The target is an OsmC family peroxiredoxin from Brochothrix.

Target sequence: MIELLPGKDGLEIALPEGKMVLKRDLGYSPVELTVVAVSACATYVLESILDKQHVTYEILKTTMTYERNEEKRANPIKSIDIIFEIRADESAHAKIQKATRLIAGNCPVIQTLDEDVEVIEEIVFVD

Starting binder: MTRLERLLRRHGYRPVTPAELDAELPLAAPGEERRYAALSSSGRYRATLVLVKRNPDGSFREHVANFRGGKRTDEEAEAAYERVLRRFR

Structure prediction before any mutation:
Amino acid sequence: MIELLPGKDGLEIALPEGKMVLKRDLGYSPVELTVVAVSACATYVLESILDKQHVTYEILKTTMTYERNEEKRANPIKSIDIIFEIRADESAHAKIQKATRLIAGNCPVIQTLDEDVEVIEEIVFVD
Amino acid sequence: MTRLERLLRRHGYRPVTPAELDAELPLAAPGEERRYAALSSSGRYRATLVLVKRNPDGSFREHVANFRGGKRTDEEAEAAYERVLRRFR
Repeated sequence: MIELLPGKDGLEIALPEGKMVLKRDLGYSPVELTVVAVSACATYVLESILDKQHVTYEILKTTMTYERNEEKRANPIKSIDIIFEIRADESAHAKIQKATRLIAGNCPVIQTLDEDVEVIEEIVFVD
Repeated sequence: MTRLERLLRRHGYRPVTPAELDAELPLAAPGEERRYAALSSSGRYRATLVLVKRNPDGSFREHVANFRGGKRTDEEAEAAYERVLRRFR
């Protein structure tokens, strides 16, 4: 069971240590959390695929940006860009590139999104 | 030529098949960059873009972007491509 509790600054979710206020700038807003959930799921899927293929890699960070549809009253998310910064030997780049094409099909969070929501997985290979 | 193909050609992306992309395309020489686009037959605006850029000092950057496409207007889909393409300059 997952619970949201009222707090003085907004809704809160309990963490093993502390809590997060579900409001921008104090914690993450509901929209921001949705983007984070998509991106975290995508990262775990990519890691699972690469680990099974015995690829040597290091994901240094996952950066996400998003856009909302300002032409609809609720301003729903219309696109999410997920950017992986990966360190890996050049010989592994082709396998990693191929693995990223499998993320959307294996990611339950992405599959839950309305088909009209664009999801873009990007890789920047770093030295 | 589709709208997507025209857009990608304008940005210097050379079309390849997904199989060709999987076969490891050549890396750019120092000071050079190469751009490839693998268009999917399974959906409009579904594609993988690959940019390989080798700086004059020999350092290397490779950017990959996968677009899942979907039920979008042409304008919305092209805007998504343009946003990514501006990031990988």

All structures and changes in binding described here were computed, and none was measured.

The first trial assessed R68A+R72W, which was predicted to bind less strongly than the baseline, here the starting binder. Binder R68 had hydrogen-bonded to the backbone of target I110, D114 and V117, and binder R72 had formed a salt bridge with target E118. The variant could not be placed reliably, so blaming the loss of those polar contacts is only an inference.

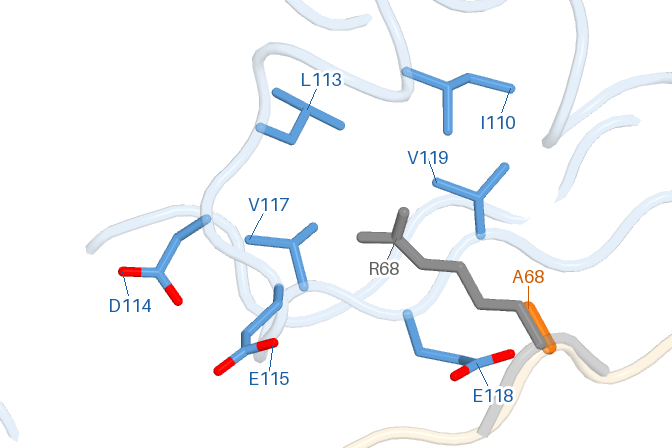
R68A near target I110, D114 and V117, with the old side chain in gray, the new one in orange and target residues in blue. Here and below, any dashes link polar atoms that lie close in one sampled model; only those that persist from model to model count as bonds in the text.

Predicted binding placed E62K+R68I above the baseline, and both mutations were kept. On the binder's third strand, I68 gave up arginine's hydrogen bonds but packed against target A104, V119 and E121, and paired backbone to backbone with V119. Isoleucine suits strands, so it may have helped extend the pairing between the proteins. Binder K62 kept the backbone bond to target F125 and traded a hydrogen bond with target H93 for one with Q97. Either mutation could have supplied the gain.

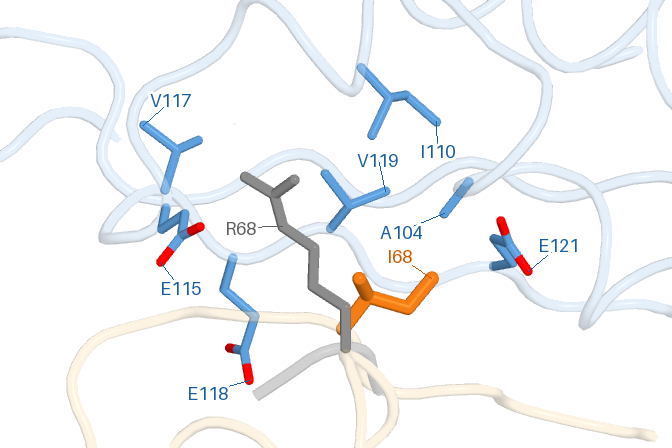
R68I alongside target A104, V119 and E121.

N66Q+R87L made the binder's predicted binding far worse, and no dependable complex emerged. Binder N66, on the third strand, had hydrogen-bonded to target T100 and E121. Binder R87, on the third helix, had formed salt bridges with target D81 and E122, an acidic patch probably ill suited to leucine.

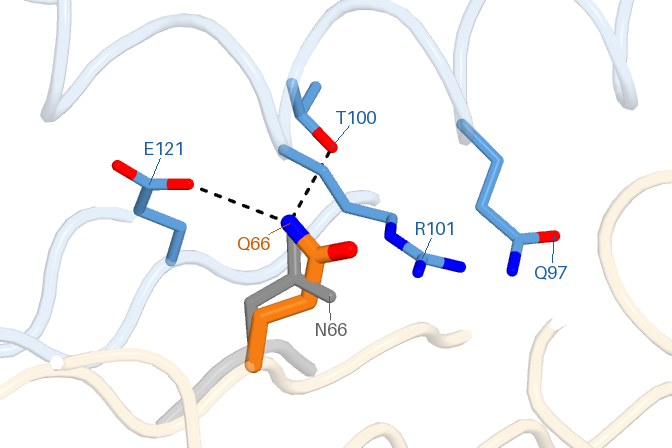
N66Q with target Q97, T100, R101 and E121.

Incorporating G69Y+R87Y sharply reduced predicted affinity. The charge facing target D81 and E122 was removed again, while a loop glycine that had only grazed target E115, V117 and E118 became bulky and less flexible. Either could have hurt, but the modelled complex was too uncertain to tell.

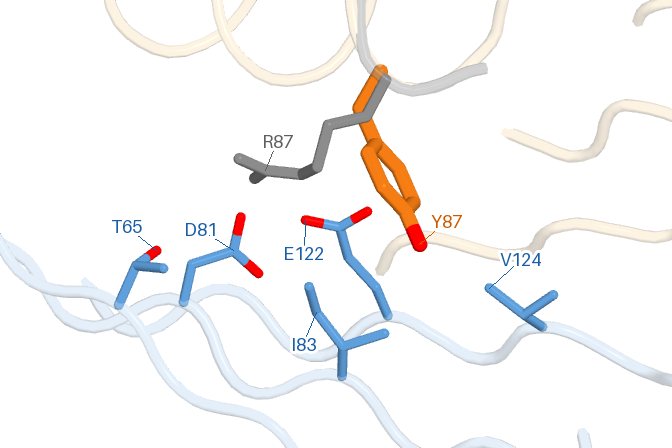
R87Y near target D81, I83 and E122.

The computed effect of E24M+R54M was weaker engagement of the target. Binder E24, in a loop, had only brushed target S91 and A94, whereas R54, on the binder's second strand, had formed a salt bridge with target E90. Neither methionine found a lasting contact, so nothing apparently replaced that charge pair.

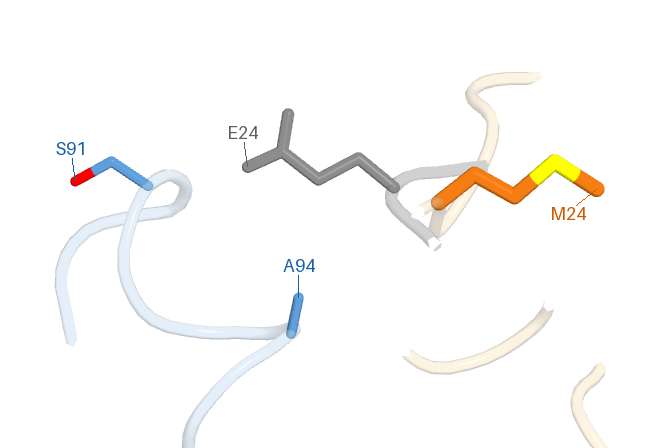
E24M beside target S91 and A94.

When Y45H+A65K was assessed, it was predicted to bind far less strongly than the baseline. Binder loop residue Y45 had rested against target R101, and binder A65 had sat at the edge of contact with target strand residues I120 to E122. With no trustworthy structure for the variant, the contacts could not explain the drop.

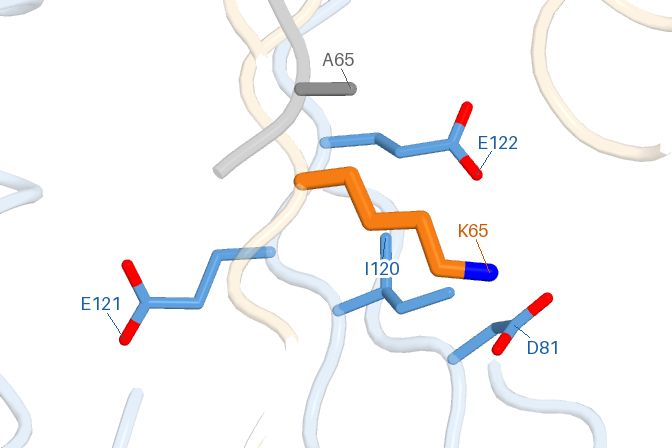
A65K laid onto the earlier design's pose, near target D81, I120, E121 and E122.

L25F+K71P came out above the baseline in predicted binding and replaced it. Binder L25 had made no consistent contact, but F25 reached from its loop to target H93, A94, Q97 and F125. The broad ring plausibly covered surface that leucine had left open. Binder P71 lost lysine's packing against target D116, though it may have stiffened its loop. The two contributions were not separated.

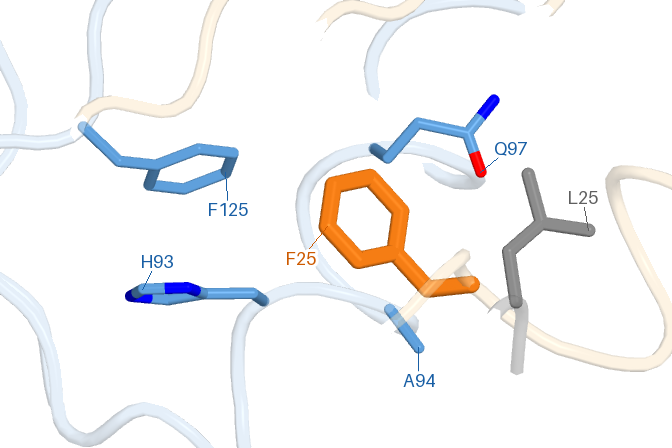
L25F with target H93, A94, Q97 and F125.

F25M+R44K made the binder bind worse in the prediction. Binder M25 retained only a glancing contact with target A94, suggesting that a flexible chain was a poor substitute for the ring. Binder loop residue K44 gained packing against target A104, but the salt bridge from binder K62 to target E90 disappeared.

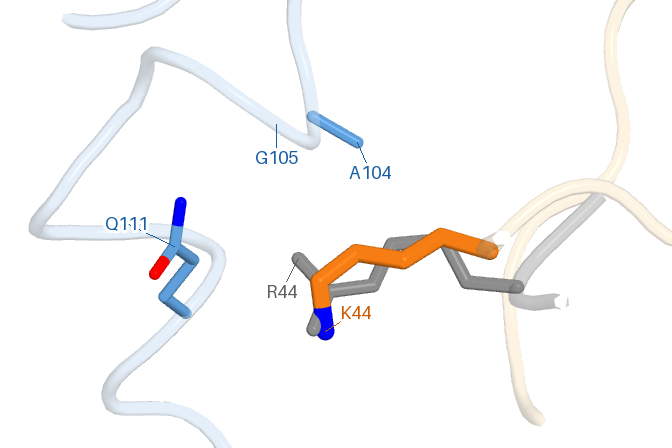
R44K near target A104, G105 and Q111.

Introducing F25I+R54V lowered predicted affinity. Neither new side chain held a contact, so both the ring's packing and the salt bridge from binder R54 to target E90 were lost. Binder F60 also came away from target F125 and D127. Hydrophobicity alone seemed insufficient at position 25, although the second mutation clouded that reading.

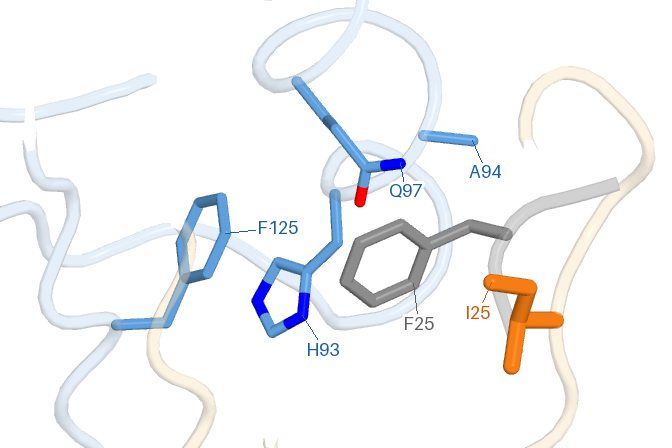
F25I with target H93, A94, Q97 and F125.

With D22L+R54L, modelled engagement fell far below the baseline. D22, on the binder's second helix, had packed against target K98 and formed a salt bridge with target R101. Neither leucine engaged the target, and binder F25 lost its packing too. Removing charge pairs at both ends of this stretch of target helix may have loosened the whole region.

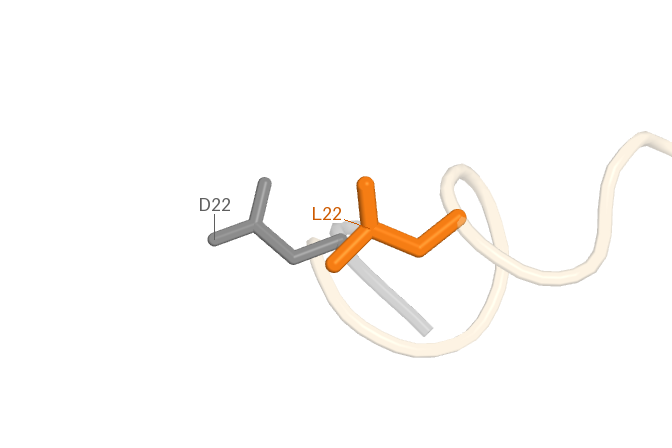
D22L, with the old binder laid onto the new pose and no target residue close enough to draw.

The F60L+N66Q variant was predicted to bind less strongly than the baseline. Binder F60, on the third strand, had touched target E90, H93 and F125 through D127, whereas leucine reached only E90. Binder Q66 kept the bond to target T100 and the backbone pairing, but lost the side-chain bond to target E121. Either loss could have mattered.

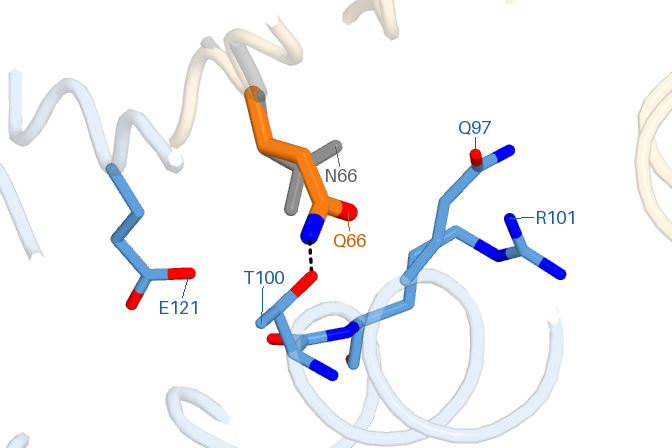
N66Q beside target T100, R101 and E121.

The prediction put P18D+Y36Q far above the baseline, and both mutations were carried forward. On the binder's second helix, proline had hardly reached target R101, while D18 packed against it and formed a salt bridge, joining binder D22 around that positive charge. Elsewhere, binder R44 gained hydrogen bonds to the backbone of target Q111 and L113. The salt bridge is an appealing explanation, but position 36, on the binder's first strand and without stable target contact before or after, could have acted indirectly.

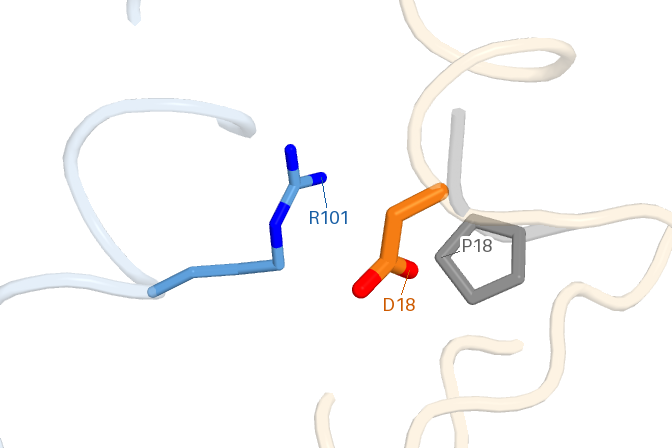
P18D next to target R101.

N66R+V84Y left predicted binding far worse. Binder R66 kept the strand pairing but brought a positive charge close to target R101, where repulsion was likely. On the binder's third helix, Y84 lay against target E122, whereas valine had packed against target I120. Binder R44 also lost its hold on target I110 and Q111.

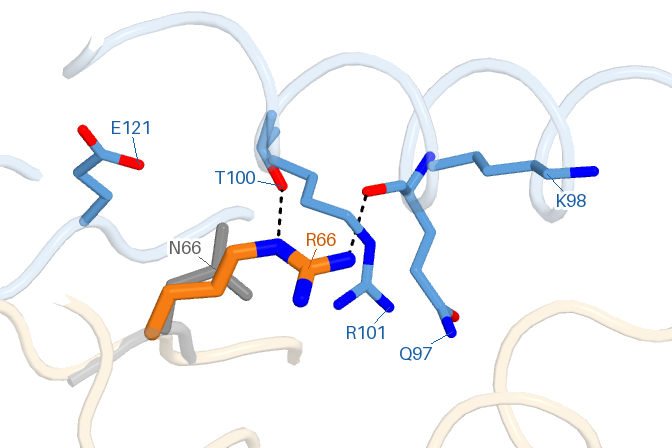
N66R among target Q97, T100, R101 and E121.

Incorporating I68F+R72L greatly reduced expected affinity. Binder F68 kept its backbone bond but shifted its packing from target V119 and E121 to A104 and I110. Binder L72 removed a like-charge approach to target K72, but also the packing against target D116. The distant salt bridge from binder D22 to target R101 vanished as well, perhaps reflecting a shift in the whole fit.

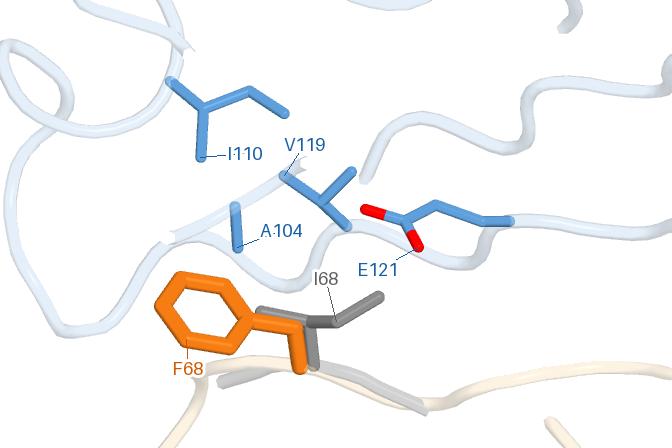
I68F with target A104, I110, V119 and E121.

The effect of D22N+N66Q was a drop in predicted binding. Binder N22, similar in size to aspartate but neutral, lost the salt bridge to target R101, which suggested that charge mattered there. However, binder Q66 gained a bond to the backbone of target Q97 while binder Y45 lost its bonds to the target backbone, so the cause remained uncertain.

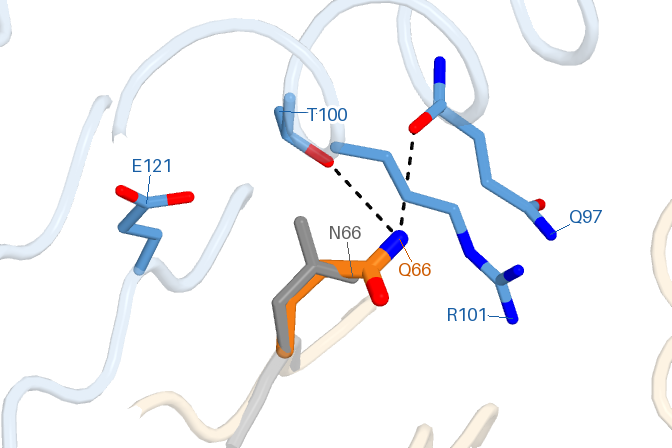
N66Q near target Q97, T100 and E121.

On assessment, G70E+R87A was expected to bind much less strongly than the baseline. Binder G70 had made a backbone hydrogen bond with target E115, which glutamate did not keep, possibly because it was less flexible or was repelled by that acidic loop. Binder A87 gave up the salt bridges to target D81 and E122.

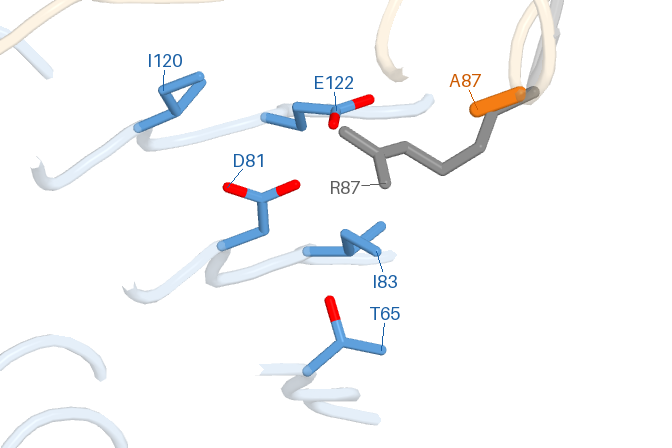
R87A with target D81, I83 and E122.

D18P+F25L landed far below the baseline in computed binding. Restoring these two starting residues removed position 18's salt bridge to target R101 and position 25's packing against target A94, though leucine still touched target H93 and Q97. This supported the value of binder D18 and F25 as a pair without dividing the credit.

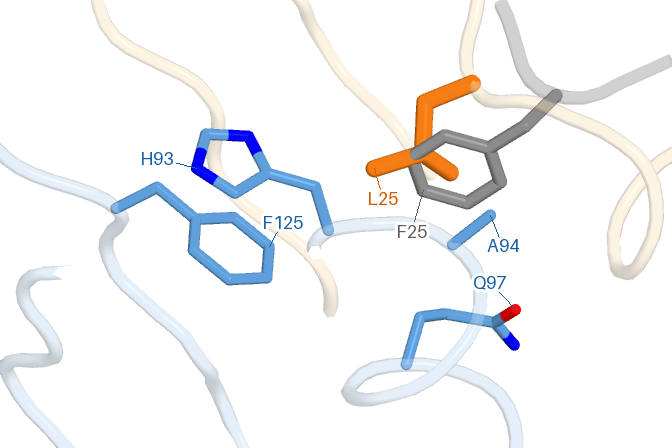
F25L beside target H93, A94, Q97 and F125.

F60Y+I68V left predicted binding about the same, and the baseline stayed. Binder V68 preserved isoleucine's backbone pairing and its packing against target V119 and E121. Binder Y60 still touched target E90 and hydrogen-bonded to target H93, though it no longer packed against target F125. Both conservative changes appeared tolerated, unless their effects cancelled.

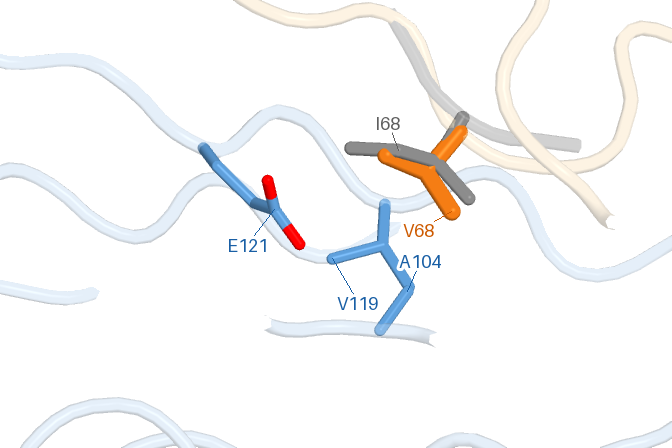
I68V with target A104, V119 and E121.

The best design overall carried P18D+L25F+Y36Q+E62K+R68I+K71P. It had a confidently modelled interface and was predicted to bind far better than the starting binder.

Final binder: MTRLERLLRRHGYRPVTDAELDAEFPLAAPGEERRQAALSSSGRYRATLVLVKRNPDGSFRKHVANFIGGPRTDEEAEAAYERVLRRFR

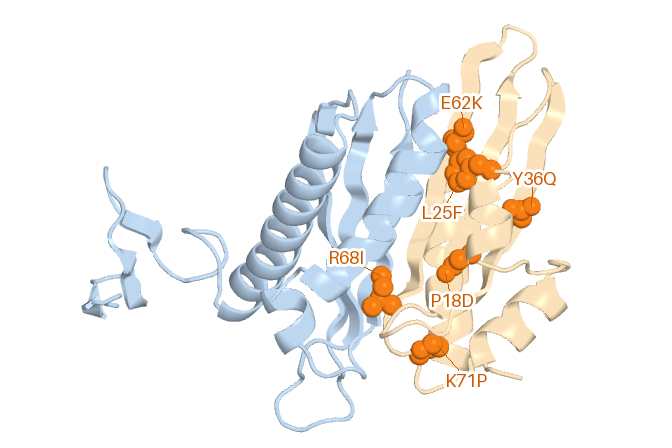
The whole final complex, with the target in pale blue, the binder in pale orange and side chains that differ from the start as orange spheres.

Against this target, the predictions favor a binder strand that pairs through positions 62, 64, 66 and 68 with target F125, I123, E121 and V119. On the binder, they favor isoleucine or valine at 68, asparagine at 66, and aromatic rings at 25 and 60 near target H93. They also favor matched charges around that strand: binder D18 and D22 at target R101, binder R54 and K62 at target E90, and binder R87 at target D81 and E122.

The predictions argue against removing those salt bridges, putting a positive charge at binder position 66, placing a large ring at 68, or replacing the loop glycines at 69 and 70. Because every trial changed two residues, each single-position preference remains an inference.